# Editing a minibinder against an archaeal YhbY family protein

The target is a YhbY family RNA-binding protein from Archaea.

Target sequence: MVDKTTRKEIITSLGPETPSVIIGRNGLTQAVVDEIASQLKKKGAIKISLHPSIEHRDSFVETLCKSTDAELVDLRGRKAILYRKR

Starting binder sequence: SSSYLSIKEVRKRVKEILEGLESLEEKEKFFDEIFGAYASTGEEVIQKIKKELAKYGVHFDANDKKLRSELLDFMEEQREKFYEEKKKANQ

The two are predicted to dock like this:
């Protein structure tokens, strides 16, 4: 679990940045999971933009985190910040 | 001979392009060319915006960091508006 201090640092750093990954209309596919996992392995934390058609954002992000072995740092509107220790 | 438009002019031209697309299918194709159907990186999206807008004679400086950020935000906003429109049409 990411601690409170590290969480705040990630949000401050990535909050104003453009998303590293922008999810398309097909939502959560293996290709999306693989791309996000690759970016997390490389960067530790990434910002993701969710496609507007995704209605249940909390559930979608929960599934994504499980699929990529990541932790949700922040979800505001359609922007999610994911973190993976390594 | 092409010249780079300001962010204001690019936004205006994008709205004109979208108004000129007559069907939901044409608009969705426009956004799919830019954002992809699966996933794209922010850098890939910028290059796709450059390529797609060039088809309409719209050219911007893709090396201008502020313009890129503002244009990406604008294009995502337009995509969101489109999917709201699509949702209403399918009700």
């Amino acid at each position: 679990m990411v601690d409170k201090t590290t969480r705040k640092e990630i949000i401050t750093s990535l909050g104003p940045e453009t998303p590293s990954v922008i999810i398309g209309r097909n939502g959560l596919t293996q290709a999306v999971v693989d791309e996000i996992a690759s970016q997390l392995k490389k960067k530790g934390a990434i910002k993701i933009s969710l496609h507007p058609s995704i209605e249940h954002r909390d559930s979608f992000v929960e599934t994504l985190c499980k699929s990529t072995d990541a932790e949700l740092v922040d979800l505001r509107g359609r922007k999610a910040i994911l973190y993976r220790k390594r | 001979s092409s010249s780079y438009l300001s962010i204001k002019e690019v936004r205006k031209r994008v709205k004109e392009i979208l108004e000129g697309l007559e069907s939901l299918e044409e608009k969705e194709k426009f956004f799919d060319e830019i954002f992809g159907a699966y996933a794209s990186t922010g850098e890939e999206v910028i290059q796709k915006i450059k390529k797609e807008l060039a088809k309409y004679g719209v050219h911007f400086d893709a090396n201008d960091k502020k313009l890129r950020s503002e244009l990406l935000d604008f294009m995502e906003e337009q995509r969101e508006k489109f999917y709201e429109e699509k949702k209403k049409a399918n009700q």

All structures and binding outcomes here come from computed models of the complex, not from measurements.

1. Problem: With the starting design as the baseline, what does D32G/A39L/V45S/Y83F do? Solution: Predicted binding is far weaker. In the baseline, binder Asp32 forms a salt bridge with target Arg25, while Ala39, Val45 and Tyr83 rest against the target's Val32, Ile22 and His51/Pro52, respectively. The mutant cannot be placed reliably on the target, so its new contacts are unknown and no single edit can be blamed.

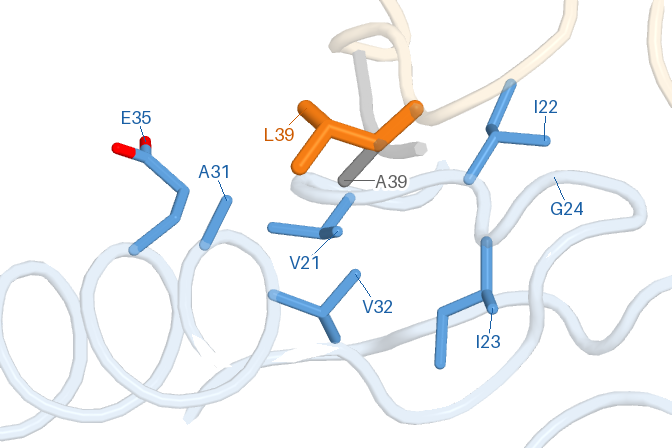
A39L is shown near target Val21, Ala31, Val32 and Glu35, with the old side chain gray, the new one orange and target residues blue. In every panel, a dashed line is a polar contact in that particular model; only those that persist from model to model count as bonds in the text.

2. Problem: How does E28Y/D32E/V45F/E76Q compare with the baseline? Solution: It is predicted to bind much more weakly. The edits alter binder Asp32 and Glu76, which pair with target Arg25 and Lys79, and enlarge the side chain lying against target Ile22. Disturbed charge pairing or crowding could be responsible, but the modelled complex is too uncertain to tell.

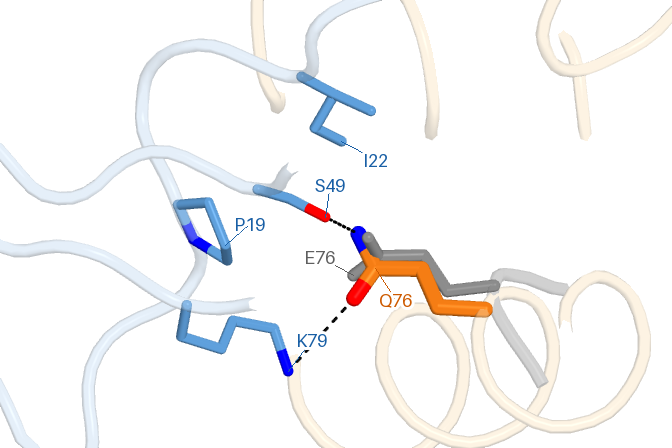
E76Q is shown with target Pro19, Ile22, Ser49 and Lys79.

3. Problem: What follows from E76M alone, in the binder's fourth helix? Solution: Predicted binding is about the same, and the baseline stays. Binder Glu76 has a hydrogen bond to target Ser49 and a salt bridge to Lys79; methionine instead nestles against target Pro19, Ile22 and Lys79. Binder Ala37 also loses its packing against target Arg25. Nonpolar contact at position 76 appears to make up for the lost polar bonds.

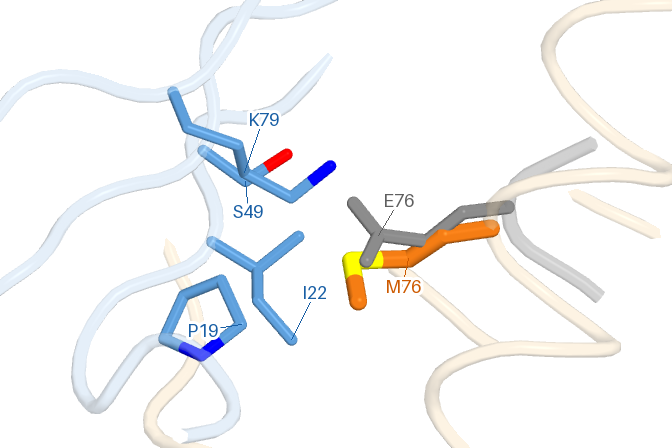
E76M is shown among target Pro19, Ile22, Ser49 and Lys79.

4. Problem: What about L72M, in the same helix? Solution: Predicted binding hardly changes, so the edit is not kept. Binder Leu72 touches target Thr18 and Ile22, whereas methionine retains only Thr18. This suggests that reaching Ile22 from here matters little.

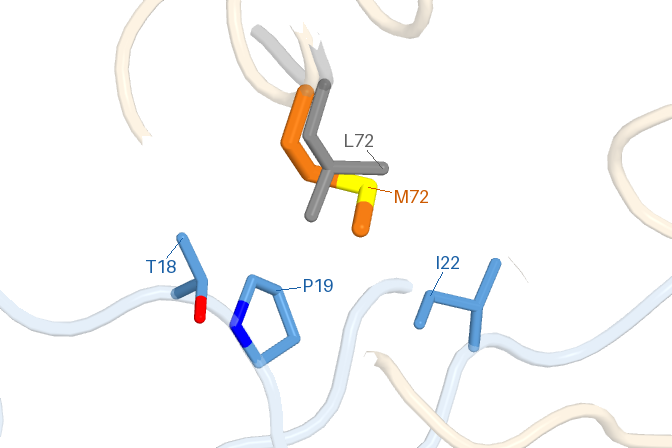
L72M appears beside target Thr18, Pro19 and Ile22.

5. Problem: How does E28K/D32G/G36F/G42D fare? Solution: Much weaker binding is predicted, with no dependable placement of the binder. Near target Arg25, the mutant removes the Asp32 salt bridge, adds a positive charge and swaps a loop glycine for a bulky ring, any of which might hurt. The effect of replacing binder Gly42, whose backbone bonds to target Ser20, cannot be separated out.

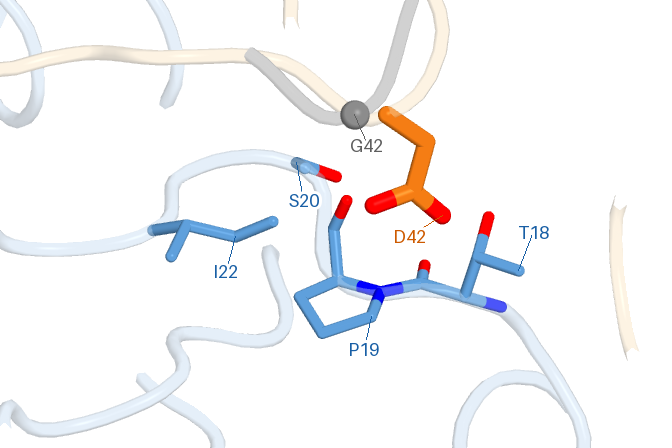
G42D is shown near target Pro19 and Ser20, with the mutant laid onto the baseline's pose.

6. Problem: What is the effect of G36D/A37M/Y38L/R79M? Solution: Predicted binding stays level, and the baseline is retained. Binder loop positions 37 and 38 keep their backbone hydrogen bonds to target Gly24, Arg25 and Asn26, and position 36 still makes only glancing contact. Binder Met79 touches target His51 as well as Pro52, and binder Glu28 gains a salt bridge to Arg25. The loop probably tolerates these side chains because it attaches mainly through its backbone.

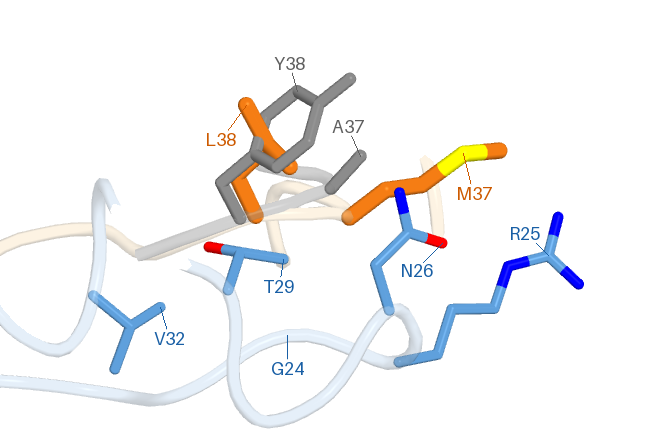
Y38L and A37M are shown with target Gly24, Arg25 and Asn26.

7. Problem: What happens with E28K/D32E/T41S/E76Y? Solution: Predicted binding weakens greatly, and no trustworthy complex emerges. Binder Lys28 could repel target Arg25, Glu32 lengthens that arginine's acidic partner, and Tyr76 cannot keep the salt bridge to target Lys79. Binder Thr41 has only slight contact to lose. Which edit matters remains unresolved.

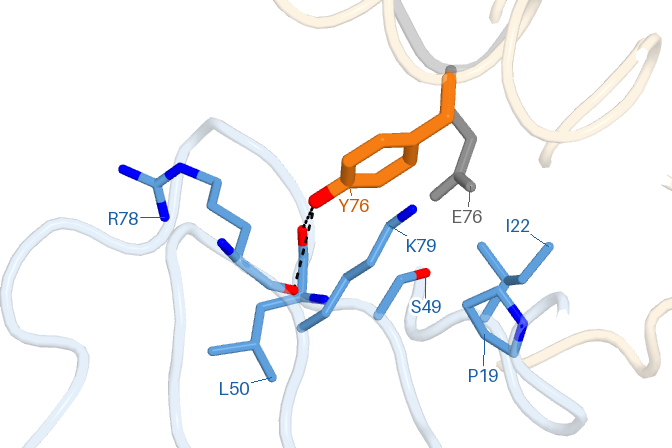
E76Y is shown near target Pro19, Ile22, Ser49 and Lys79.

8. Problem: Where does F35V/Y38V/S40W/Y83T stand against the baseline? Solution: Its predicted binding is far weaker. The binder loses aromatic rings that lie against target Ile22, Asn26 and His51/Pro52. It also acquires a large tryptophan at strand position 40, whose backbone pairs with target Ile22. Lost packing and crowding are both plausible, though the mutant has no reliable pose to confirm either.

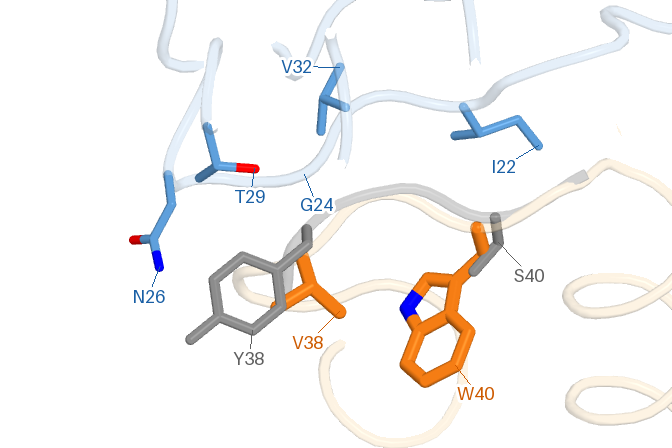
Y38V and S40W appear with target Ile22, Gly24, Asn26 and Val32.

9. Problem: What does G42D/E76L do? Solution: Predicted binding is stronger, and this mutant becomes the baseline. Binder Asp42, in the third helix, keeps the backbone hydrogen bond to target Ser20 and adds packing against it. Binder Leu76 trades glutamate's polar bonds for close contact with target Pro19, Ile22 and Ser49, a partly nonpolar patch that should suit leucine. These gains seem to outweigh the loss of binder Ala37's packing against target Arg25, but neither edit can be credited alone.

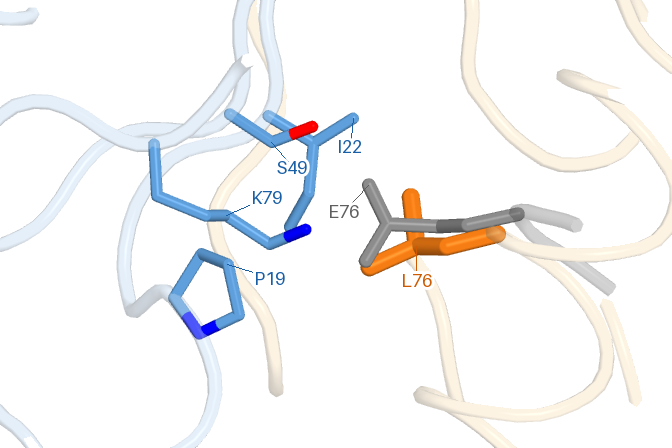
E76L is shown among target Pro19, Ile22, Ser49 and Lys79.

10. Problem: How does this baseline respond to T41S/R79E? Solution: There is no clear change in predicted binding, and neither edit is kept. Binder Arg79 hydrogen-bonds to the backbone of target Ile23 and leans on His51 and Pro52; glutamate bonds to His51 instead and still touches Pro52. Binder position 41 remains a marginal contact, and Tyr38 loses its packing against target Asn26. One hydrogen bond apparently stands in for the other.

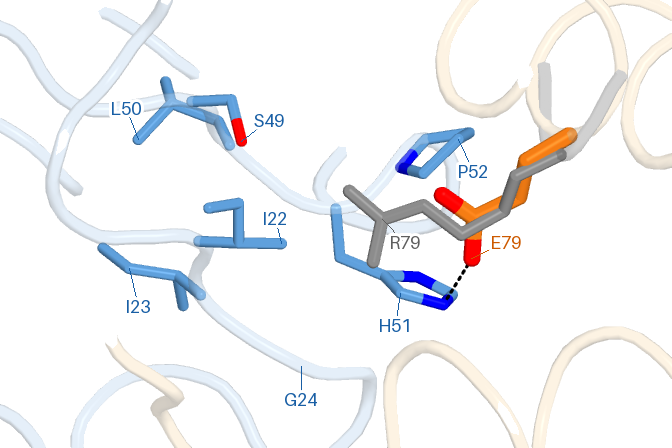
R79E is shown with target Ile23, Ser49, His51 and Pro52.

11. Problem: What results from A39I/D42S/R79Y/Y83D? Solution: Binding is predicted to be much weaker. Binder Ile39 reaches target Val21 and Glu35 as well as Val32, while Ser42 and Tyr79 form hydrogen bonds to the target's Pro19 backbone and His51. However, binder positions 35, 38, 42 and 83 lose packing against target Ile22, Asn26/Thr29, Ser20 and His51, respectively, and the bond to target Ile23 disappears. Such scattered losses may reflect a poorer overall fit.

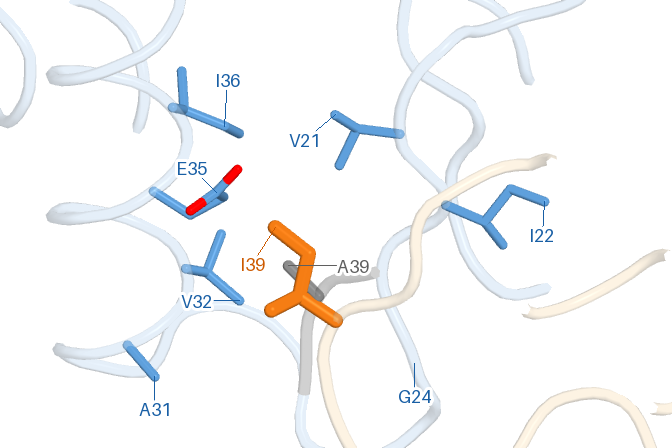
A39I appears beside target Val21, Ala31, Val32 and Glu35.

12. Problem: How does G36N/A37E/D73Q/L76N compare? Solution: Predicted binding is far weaker, and the binder's position becomes uncertain. Polar asparagine replaces binder Leu76 against target Pro19, Ile22 and Ser49, which plausibly costs nonpolar contact. The loop edits beside target Arg25 and the edit near target Thr18 could also contribute.

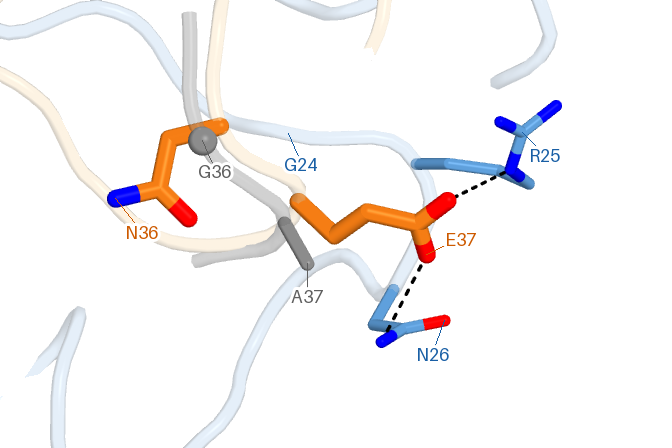
A37E and G36N are shown with target Gly24, Arg25 and Asn26.

13. Problem: What is the outcome of E28G/D32E/Y38M/D73Q? Solution: The mutant shows much weaker predicted binding and no credible bound arrangement. Binder Glu28 and Asp73 only graze the target, but Asp32 pairs with target Arg25, and Tyr38 lies against target Asn26 and Thr29. Keeping the charge at position 32 may not suffice if its reach changes, although D32E is not isolated here.

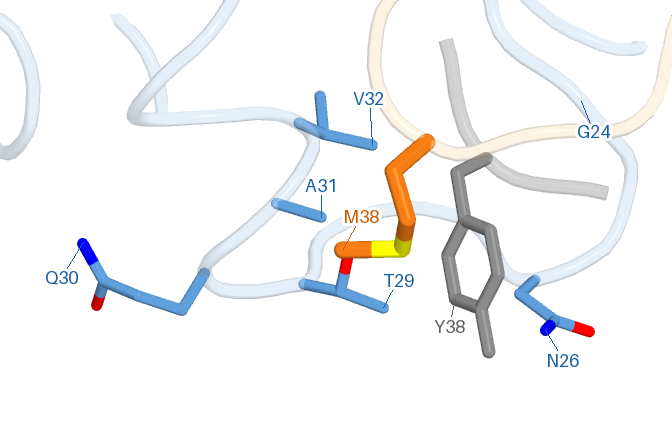
Y38M is shown near target Gly24, Asn26 and Thr29, with the mutant superimposed on the baseline's pose.

14. Problem: What does A39V alone do in the binder's strand? Solution: Predicted binding is far stronger, and the edit joins the baseline. Binder Ala39 touches only Val32 of the target helix, whereas valine covers Ala31, Val32 and Glu35. Binder Ala37 also regains its packing against target Arg25. Valine's branched side chain favors strands and probably fills space that alanine leaves empty.

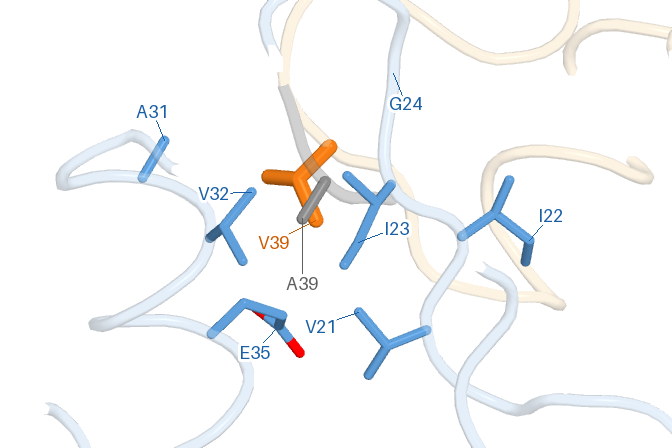
A39V is shown beside target Ala31, Val32 and Glu35.

15. Problem: How does D32Y/L76T fare? Solution: Predicted binding becomes far weaker. Tyrosine cannot reproduce binder Asp32's salt bridge to target Arg25, and threonine offers less nonpolar surface than Leu76 to target Pro19 and Ile22. Either loss could explain the result, but the mutant's own contacts cannot be modelled with confidence.

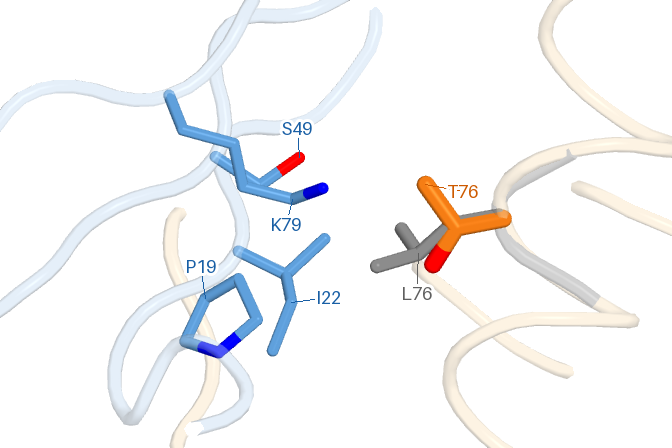
L76T appears with target Pro19, Ile22, Ser49 and Lys79, with the mutant laid onto the baseline's pose.

16. Problem: What follows from V39E alone? Solution: Far weaker binding is predicted. Binder Glu39 retains contact with target Ala31 but loses Val32 and Glu35, and binder Ala37 stops packing against target Arg25. New contacts from binder Leu72 to target Ile22 and binder Asp73 to target Lys79 do not compensate. A carboxylate is probably ill suited to a nonpolar site next to the target's acidic Glu35.

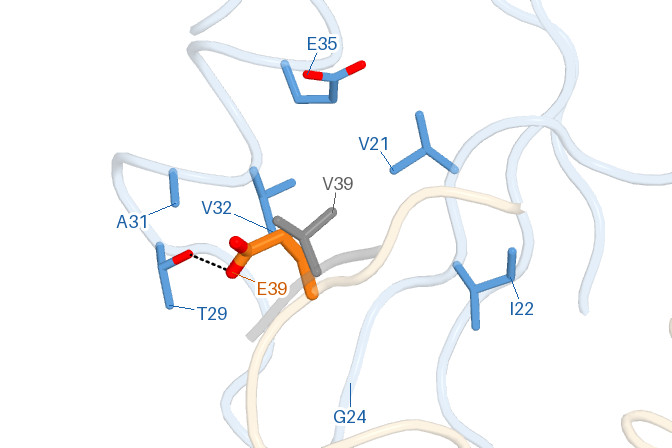
V39E is shown near target Ala31, Val32 and Glu35.

17. Problem: What is the effect of E28D/A37E? Solution: Predicted binding is essentially unchanged, so the baseline stands. Binder position 28 goes from touching target Arg25 to forming a salt bridge with it, and Glu37 preserves alanine's backbone bonds to target Arg25 and Asn26. Binder Asp73 also pairs with target Lys79. The added salt bridges bring no evident benefit, perhaps because water competes for these charges.

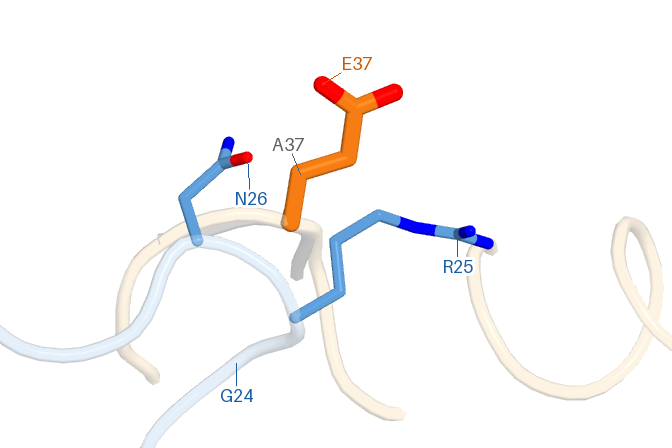
A37E appears beside target Gly24, Arg25 and Asn26.

18. Problem: What happens with G36P/A37G/Y38G/R79Q? Solution: Predicted binding is stronger, making this mutant the baseline. Binder Pro36 makes little contact, while Gly37 and Gly38 give up side-chain packing but keep the backbone bonds to target Gly24, Arg25 and Asn26; Gly37 adds a hydrogen bond to Asn26. Binder Gln79 bonds to target His51 instead of Ile23 and Ser49. Binder Glu28 and Asp73 gain salt bridges to target Arg25 and Lys79, although Leu76 loses contact with target Ile22. Rigid proline followed by flexible glycines may help the loop fit, but no edit is isolated.

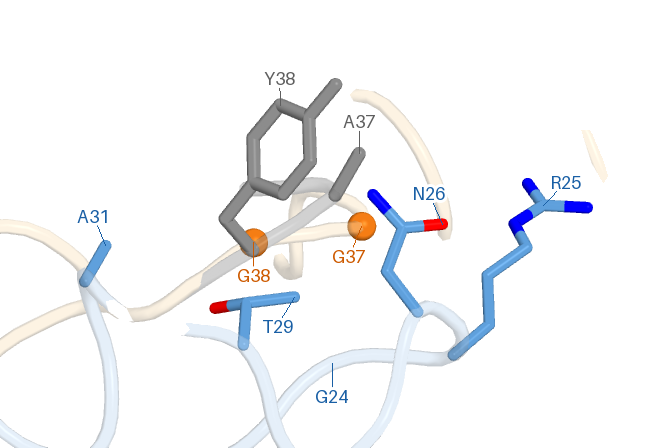
Y38G and A37G are shown with target Gly24, Arg25, Asn26 and Thr29.

The best design overall carries G36P/A37G/Y38G/A39V/G42D/E76L/R79Q. Its interface is confidently modelled, and its predicted binding is far stronger than that of the starting design.

Final binder sequence: SSSYLSIKEVRKRVKEILEGLESLEEKEKFFDEIFPGGVSTDEEVIQKIKKELAKYGVHFDANDKKLRSELLDFMLEQQEKFYEEKKKANQ

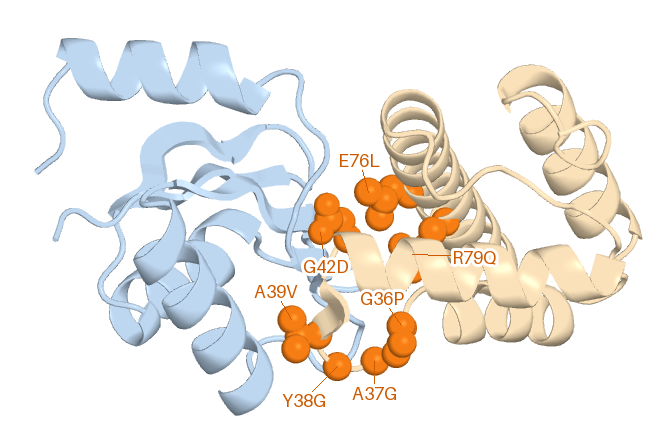
The whole final complex is shown with the target pale blue, the binder pale orange and side chains that differ from the start as orange spheres.

The predictions favor a binder whose backbone at positions 37, 38, 40 and 42 hydrogen-bonds along the target from Ser20 to Asn26. Large side chains at 37 and 38 are dispensable in the final loop. The clearest side-chain preference is for compact, nonpolar valine at 39, facing target Ala31, Val32 and Glu35. Alanine and glutamate give much weaker predicted binding there, while leucine and isoleucine appear only in unfavorable combinations.

Binder Leu76, near target Pro19, and Asp42, against target Ser20, are favored as a pair. Binder Phe35 and Val45 supply nonpolar contact with target Ile22, and the ring of Tyr83 covers target His51 and Pro52, beside a fairly tolerant position 79. Acidic binder residues meet the target's positive charges: Glu28 and Asp32 at Arg25, Asp73 at Lys79, and Glu80 at Arg78.

The predictions argue most directly against a negative charge at binder position 39. They also suggest caution about replacing Asp32 or Tyr83, or putting a small polar residue at 76: every such mutant has far weaker predicted binding, though each carries other edits too.